Student: The target is a Sel1 repeat protein from Aurantimonadaceae: MARFELLDGDFGTALGLAAPIGETLFAMGLRYASGRDGETDLVSAHMYFNLADQMGAEEASVHRQDVAAMMTKTEIGRALRLAREWLARN

The starting binder is a nanobody: QVQLVESGGGLVQTGDSLRLSCAASGRTFSEYFMGWFRQAPGKERELVAAITRVLSLTYYADFAKGRFTISRDNAKNMLYLRMSSLKPEDTAVYYCAATGGDPAYPGEENFDYWGQGTQVTVSS

In silico complex, binder last:
């Protein structure tokens, strides 16, 4: 009974079988971190891993640290500003 | 803590290829930023290549670009260095190194754990 009522009330949630926002942001981070010759958009990757971490994706922090290890301080600063701007819009 | 043991060194000829391996013991290998360093007689130890924890992003010293490939296998706790087109100036002791810290760029002072080294000698 309660299960079926939750499915009725959760029908929109079940239809929205999209990954939680943290997993979606993490997947974006992975996409930007990859590249043909090891070349990446590290600023975007850092931003998305940072946001994914804040939204509960467990592995996002270590992935963010990986991209950060290959970035300059200026690039990290830009990525942090982009993450704050994203949070302000959402 | 991690313990590192290198292998695969030896005597080879100019133009040969060689693969170095580094076996890591202990838990949490995937938490370490890893690198290969080398030290020739009378010279300072220098970075050869480095690789990040999980994304396997890599850095190569200029002399290694196009000739050497660093890789890791987190399931096997192994770090590798494939060296091709070897030259006499590549003669050195090669060291595996690891850090759990967050270096901005790989450098000797940023690595906490070191193997004992493996000798590579490249003859003319």
């Amino acid at each position: 009974m309660a299960r079926f009522e939750l499915l009725d009330g959760d029908f929109g949630t079940a239809l929205g079988l999209a990954a939680p926002i943290g997993e979606t942001l993490f997947a974006m981070g992975l996409r930007y971190a990859s590249g043909r010759d090891g070349e990446t958009d590290l600023v975007s990757a850092h931003m998305y891993f940072n946001l994914a971490d804040q939204m509960g994706a467990e592995e996002a922090s270590v992935h963010r640290q990986d991209v950060a290890a290959m970035m300059t301080k200026t690039e990290i600063g830009r990525a942090l500003r982009l993450a704050r701007e994203w949070l302000a819009r959402n | 803590q991690v313990q590192l043991v290198e292998s695969g060194g030896g005597l080879v000829q100019t133009g040969d290829s060689l693969r170095l391996s580094c076996a890591a013991s202990g838990r949490t290998f995937s938490e370490y930023f890893m690198g290969w360093f080398r030290q020739a007689p009378g010279k300072e130890r220098e970075l050869v290549a480095a690789i990040t924890r999980v994304l396997s992003l890599t850095y190569y010293a200029d002399f290694a670009k196009g000739r050497f490939t660093i890789s890791r296998d987190n399931a096997k706790n192994m770090l590798y260095l494939r060296m091709s087109s070897l030259k006499p100036e590549d003669t050195a002791v090669y060291y595996c190194a690891a850090t759990g810290g967050d270096p901005a760029y790989p450098g000797e002072e940023n690595f906490d754990y070191w193997g004992q080294g493996t000798q590579v000698t490249v003859s003319s």

Where do they meet?

Tutor: On a mostly helical surface that includes target V62, H63, Q65, D66, V67, A69 and M70. Numbering each chain sequentially, the binder's CDR2 residues T52, R53, V54 and L55 all hydrogen-bond to target D66, the last three through backbone. Binder L57 lies against target V67 and M70. All structures and binding effects here are computed predictions, not measurements. Each mutant is compared with the template, the best design so far.

Student: How would T52N/V54L change the binder's engagement with the target?

Tutor: It greatly weakens predicted engagement, leaving no reliable pose. Both CDR2 residues bond to target D66, and V54 also rests on target V62 and H63. Reshaping them may disturb that close fit.

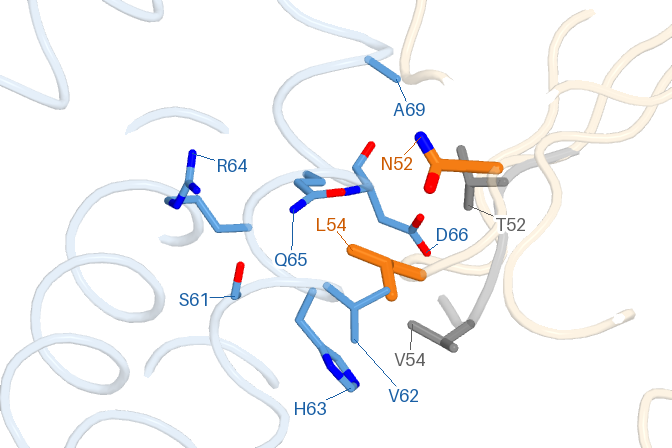
T52N/V54L overlaid on the earlier pose near target V62, H63 and D66, with old side chains gray, new ones orange and target residues blue. In every panel, a dashed line is a polar contact in that particular model; some don't hold up in repeat predictions, and the text doesn't count them.

Student: Is it true that L55V/L57W/Y105Q would leave binding unaffected?

Tutor: No, predicted binding drops steeply, and the pose becomes uncertain. The leucines cover target H63, D66, V67 and M70, while CDR3's Y105 only grazes target A69. Shortening one leucine and enlarging the other plausibly spoils the packing.

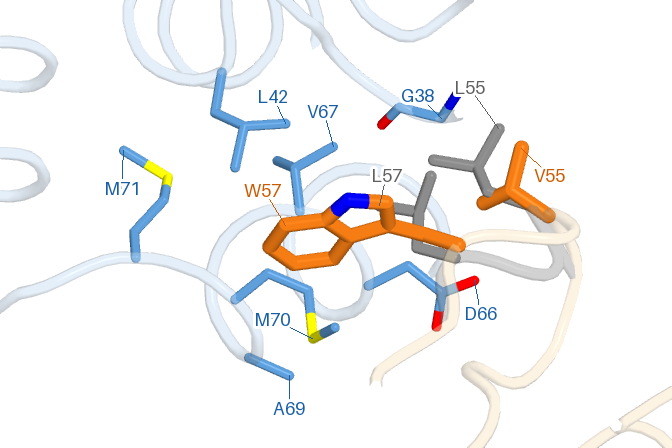
L55V and L57W overlaid on the earlier pose near target L42, D66, V67 and M70.

Student: In the computational model, does L57W/D102E tighten or loosen the complex?

Tutor: It loosens it. Tryptophan keeps target V67 and M70 and reaches A33 and L42 too, while CDR3's E102 touches target Q65 as aspartate did. But binder T52 loses its D66 hydrogen bond and M70 contact, so the extra bulk may displace the loop.

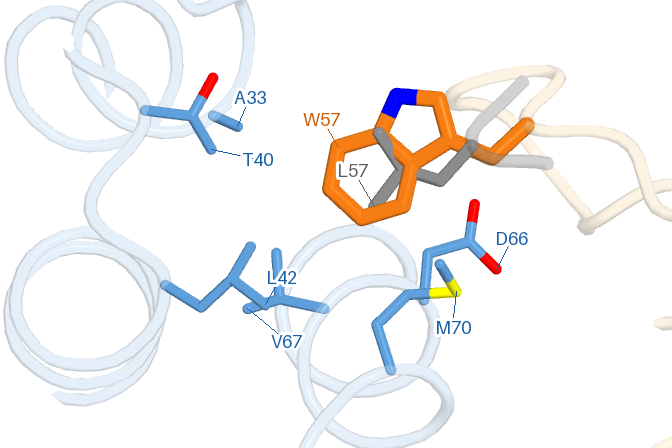
L57W beside target A33, L42, V67 and M70.

Student: What would S56T/L57I do to engagement?

Tutor: Predicted engagement falls sharply, with no dependable pose. S56 only skims target D66, whereas L57 covers V67 and M70. Both replacements branch next to the backbone, which might strain CDR2.

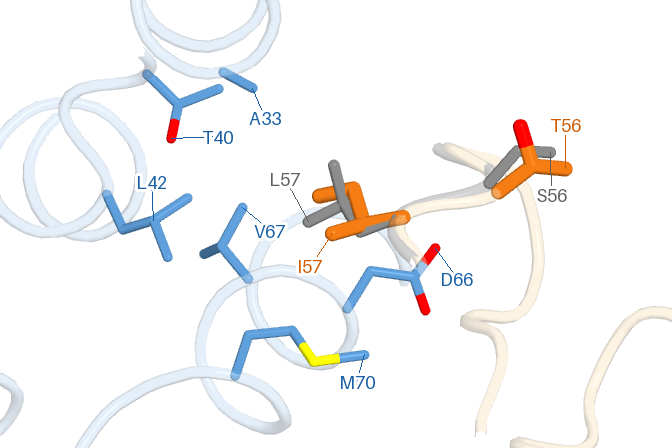
S56T/L57I near target D66, V67 and M70.

Student: Would V54R/Y59V leave binding as it is?

Tutor: No, predicted binding is far weaker, and the binder finds no settled position. A long, charged arginine may fit poorly where valine meets target V62 and H63, though Y59, at the edge of target M70, changes too.

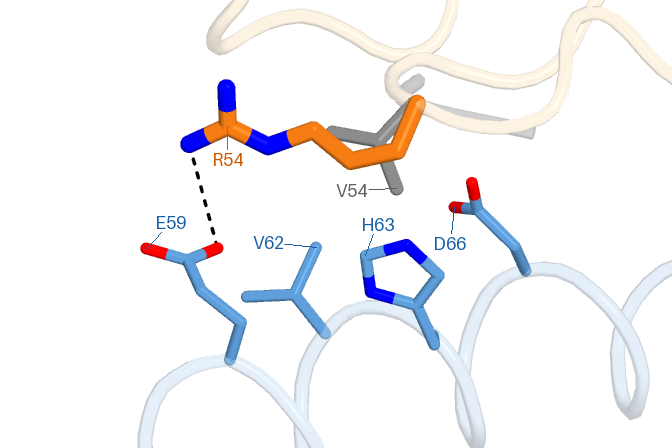
V54R near target E59, V62, H63 and D66.

Student: Does R53Q/V54N/L57Y tighten or loosen the modelled complex?

Tutor: It loosens it, and the pose is unreliable. Glutamine cannot keep R53's salt bridge to target D66, and the other replacements put polar groups where aliphatic side chains packed. Any of these could contribute.

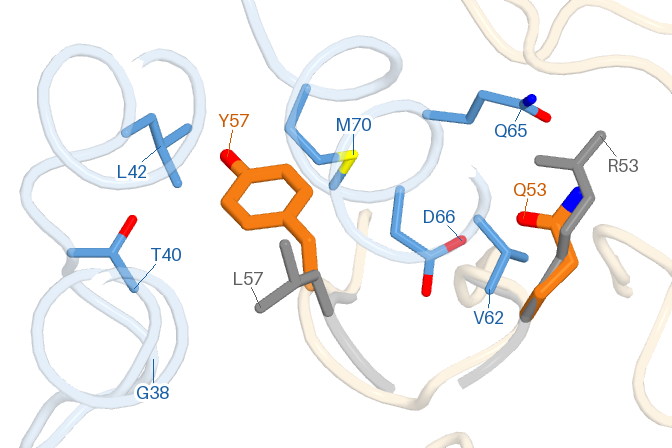
R53Q and L57Y overlaid on the earlier pose near target V62, D66 and M70.

Student: How would L55D/L57I/D102A change engagement?

Tutor: It weakens predicted engagement greatly, with no trustworthy pose. L55 lies against target H63 and D66, so aspartate there could repel D66. The side chains contacting target V67, M70 and Q65 also change, obscuring the cause.

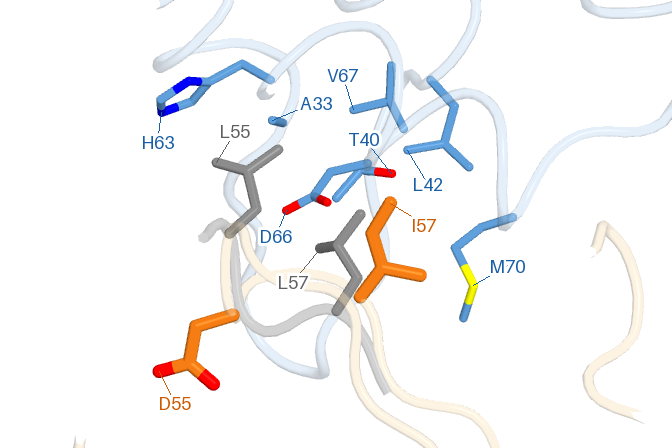
L55D and L57I overlaid on the earlier pose near target H63, D66, V67 and M70.

Student: Is binding unaffected by V54L/S56R/D102F?

Tutor: No, it is predicted to drop heavily, and no clear pose emerges. All three side chains grow, beside target V62, H63, Q65 and D66, so crowding is possible. V54L has appeared in two poor mutants, but never alone.

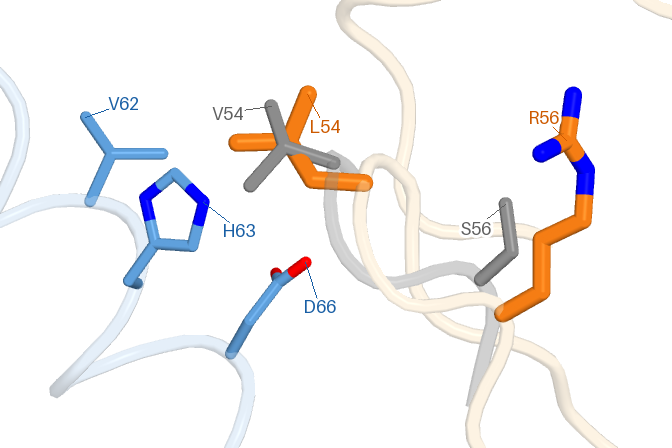
V54L and S56R near target V62, H63 and D66.

Student: In the model, does Y59R/A104S tighten or loosen the complex?

Tutor: It tightens it, and this becomes the template. Where tyrosine hardly reached target M70, arginine lies against it and hydrogen-bonds to its backbone. Arginine suits the exposed carbonyls at a helix end. CDR3's S104 remains peripheral, like alanine, so R59 is the likelier contributor.

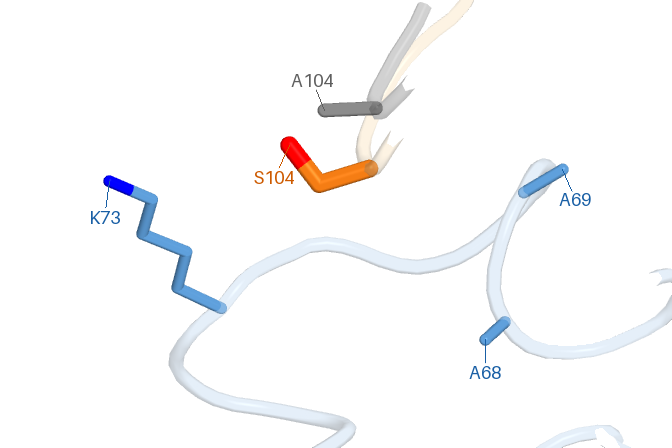
A104S near target A68, A69 and K73.

Student: What would Y105V/P106R do to engagement?

Tutor: It strengthens predicted engagement, and both replacements carry forward. In CDR3, V105 loses tyrosine's faint touch on target A69, and R106 brushes M71 instead of A69 and M70. Binder R53's salt bridge to target D66, seen at the start, reappears. The local contacts explain little.

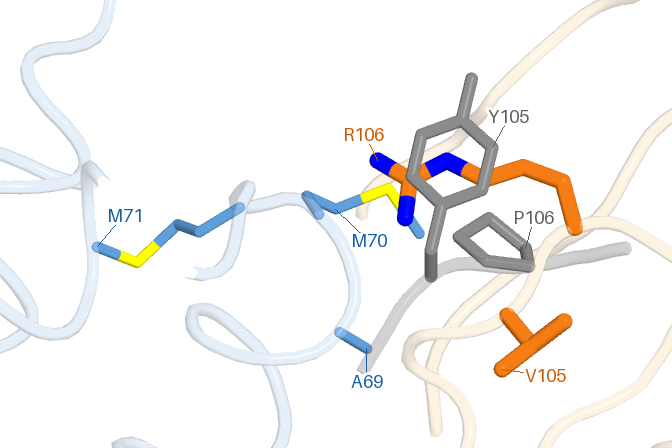
Y105V/P106R near target A69, M70 and M71.

Student: Is it true that L57P/R59Q/S104A would leave binding unaffected?

Tutor: No, predicted binding plunges, and the pose is unresolved. Proline removes the leucine covering target V67 and M70 and constrains the backbone. Glutamine may be too short for R59's hydrogen bond, here to the backbone of target A69.

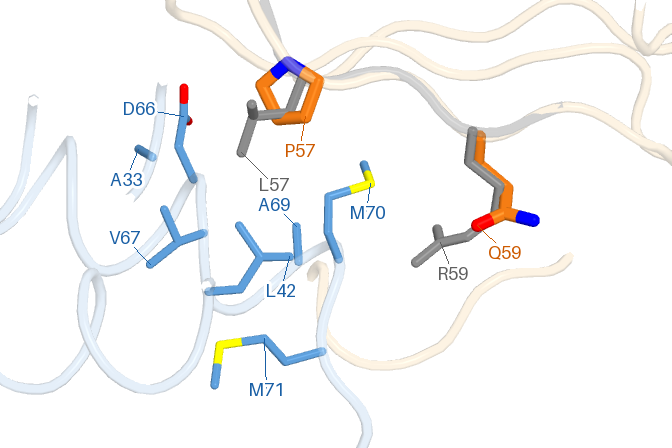
L57P and R59Q overlaid on the earlier pose near target V67, A69 and M70.

Student: Does R53F/L55N tighten or loosen the modelled complex?

Tutor: It loosens it greatly, with no credible pose. Phenylalanine cannot reproduce R53's side-chain bonds to target Q65 and D66. Asparagine is probably a poor substitute for a leucine now nestled against target F49, H63 and D66.

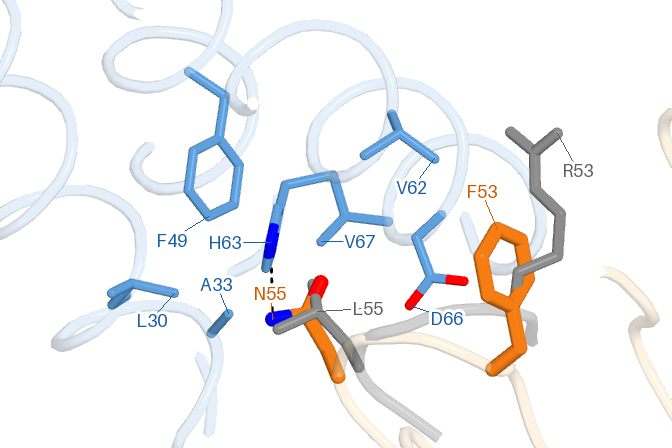
R53F/L55N near target F49, V62, H63 and D66.

Student: How would F33H/V54I/S104A change engagement?

Tutor: It strengthens predicted engagement, giving a new template. CDR1's H33 meets target D66 and A69 as phenylalanine did, perhaps offering a more polar neighbor to the acid. I54 keeps target H63 and D66 but leaves V62, and A104 stays marginal. Binder L57 gains target A33, yet R53 loses its Q65 bond and D66 salt bridge, and L55 its packing on D66. The contacts don't single out a cause.

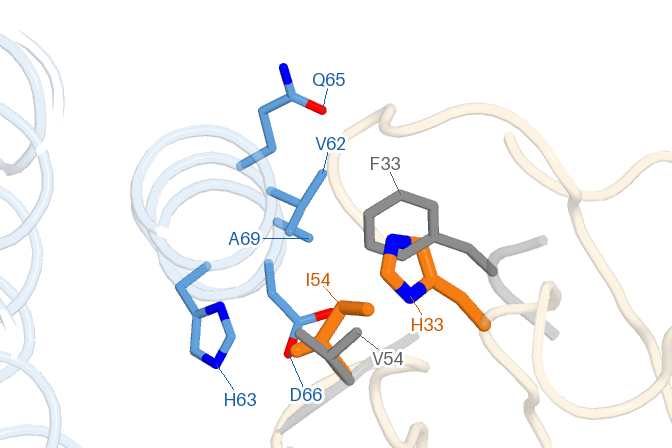
F33H and V54I near target V62, H63, D66 and A69.

Student: Would L55P/L57Q leave binding as it is?

Tutor: No, predicted binding falls a long way, with no reliable pose. Proline lacks the backbone NH that L55 presumably donates to target D66, and glutamine brings polarity to the hydrophobic patch at target A33 and V67.

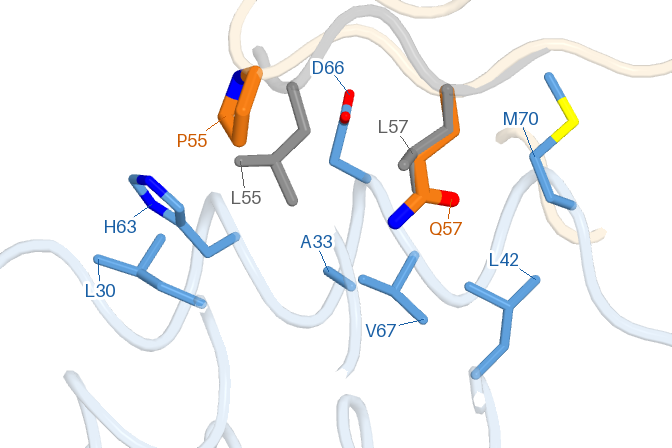
L55P/L57Q overlaid on the earlier pose near target A33, H63, D66 and V67.

Student: In the model, does I51L/S56T/P103I tighten or loosen the complex?

Tutor: It loosens it. Before and after, these positions only graze target M70, D66 and A69, respectively. Binder L57 loses target A33, suggesting an indirect shift in CDR2.

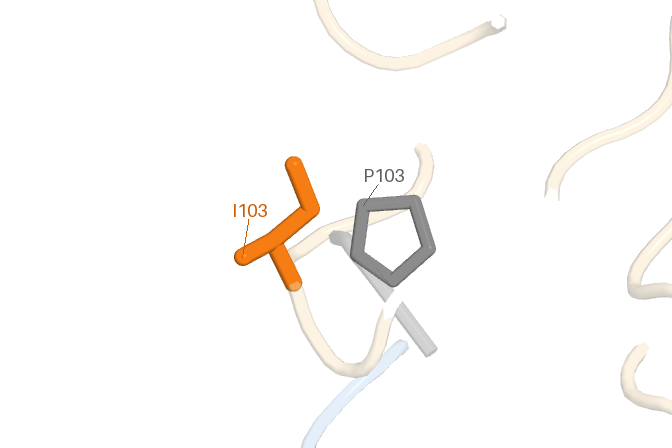
P103I, with no target residue close enough to draw.

Student: What would S56L/F111Y do to engagement?

Tutor: Predicted engagement is essentially unchanged, so the template stays. Position 56 still only skims target D66, and CDR3's position 111 has no lasting contact either way. Binder L55 regains packing on D66 without evident benefit.

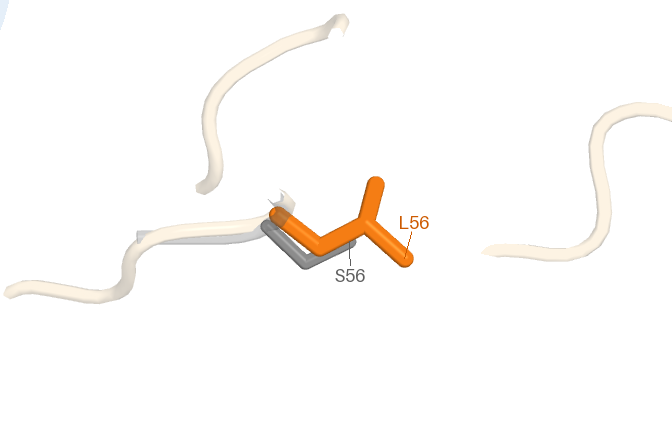
S56L, with no target residue close enough to draw.

Student: Is binding unaffected by I51M/T52M/I54N?

Tutor: No, it is predicted to drop sharply, and the pose is uncertain. Position 51 is peripheral, but methionine at 52 removes the hydroxyl suited to target D66, and asparagine replaces I54's hydrophobic surface against target H63. Either loss could matter.

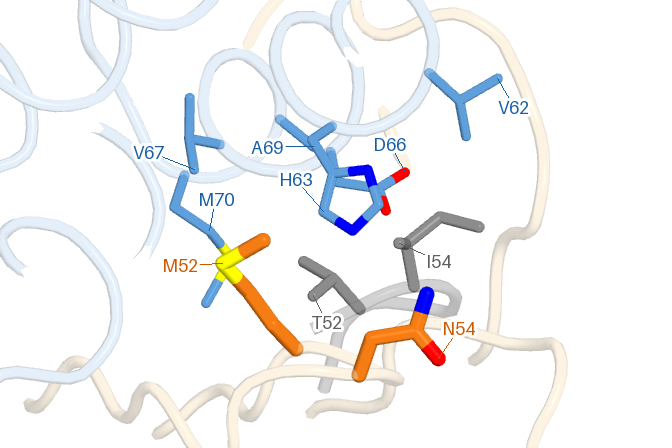
T52M and I54N near target H63, D66 and M70.

Student: Does A50S/R53Y/L57F tighten or loosen the modelled complex?

Tutor: It loosens it greatly, leaving no convincing pose. A50 scarcely reaches target M70, but R53 bonds through backbone to D66, and L57 fits against target A33 and V67. Two aromatic rings may distort the loop.

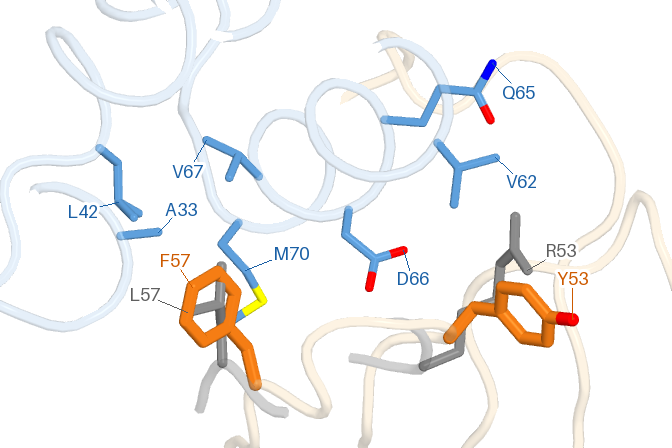
R53Y and L57F near target A33, D66 and V67.

Student: Which design is best overall?

Tutor: The one carrying F33H/V54I/Y59R/Y105V/P106R, predicted to bind far better than the start: QVQLVESGGGLVQTGDSLRLSCAASGRTFSEYHMGWFRQAPGKERELVAAITRILSLTRYADFAKGRFTISRDNAKNMLYLRMSSLKPEDTAVYYCAATGGDPAVRGEENFDYWGQGTQVTVSS

Its interface is confidently modelled. V105 now lies against target A69 and M70, with a backbone-to-backbone bond to A69, and R106 bonds to target M71's backbone. Neither bond was evident when those replacements entered.

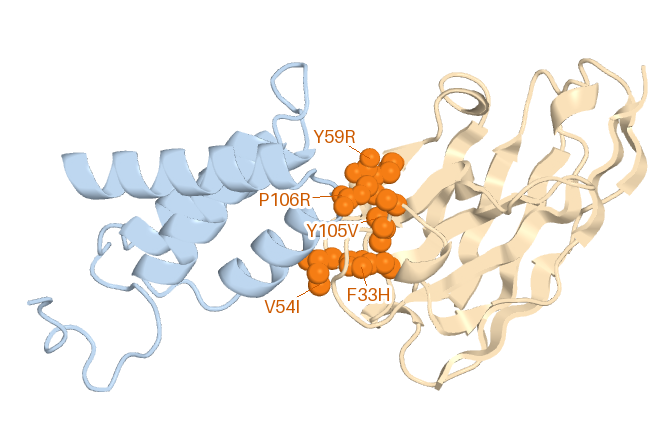
The final complex, target pale blue and binder pale orange, with side chains differing from the start as orange spheres.

Student: What does this target want from a binder?

Tutor: The predictions favor a CDR2 that surrounds target D66 with hydrogen bonds, from T52 and the backbone of binder positions 53 to 55. They favor valine or isoleucine at 54 against target H63, L55 against F49 and H63, and L57 against A33 and V67. Every mutant replacing R53 fares worse, although its salt bridge seems dispensable.

Around target A69 to M71, they favor binder R59 and R106 reaching the backbone, with V105 and H33 packing nearby. Binder positions 56 and 111 tolerate leucine and tyrosine.

They disfavor replacing T52 or either contacting leucine, even conservatively, and putting proline, aromatic or polar side chains at CDR2's hydrophobic contacts. Since replacements always come in groups, these preferences remain inferences.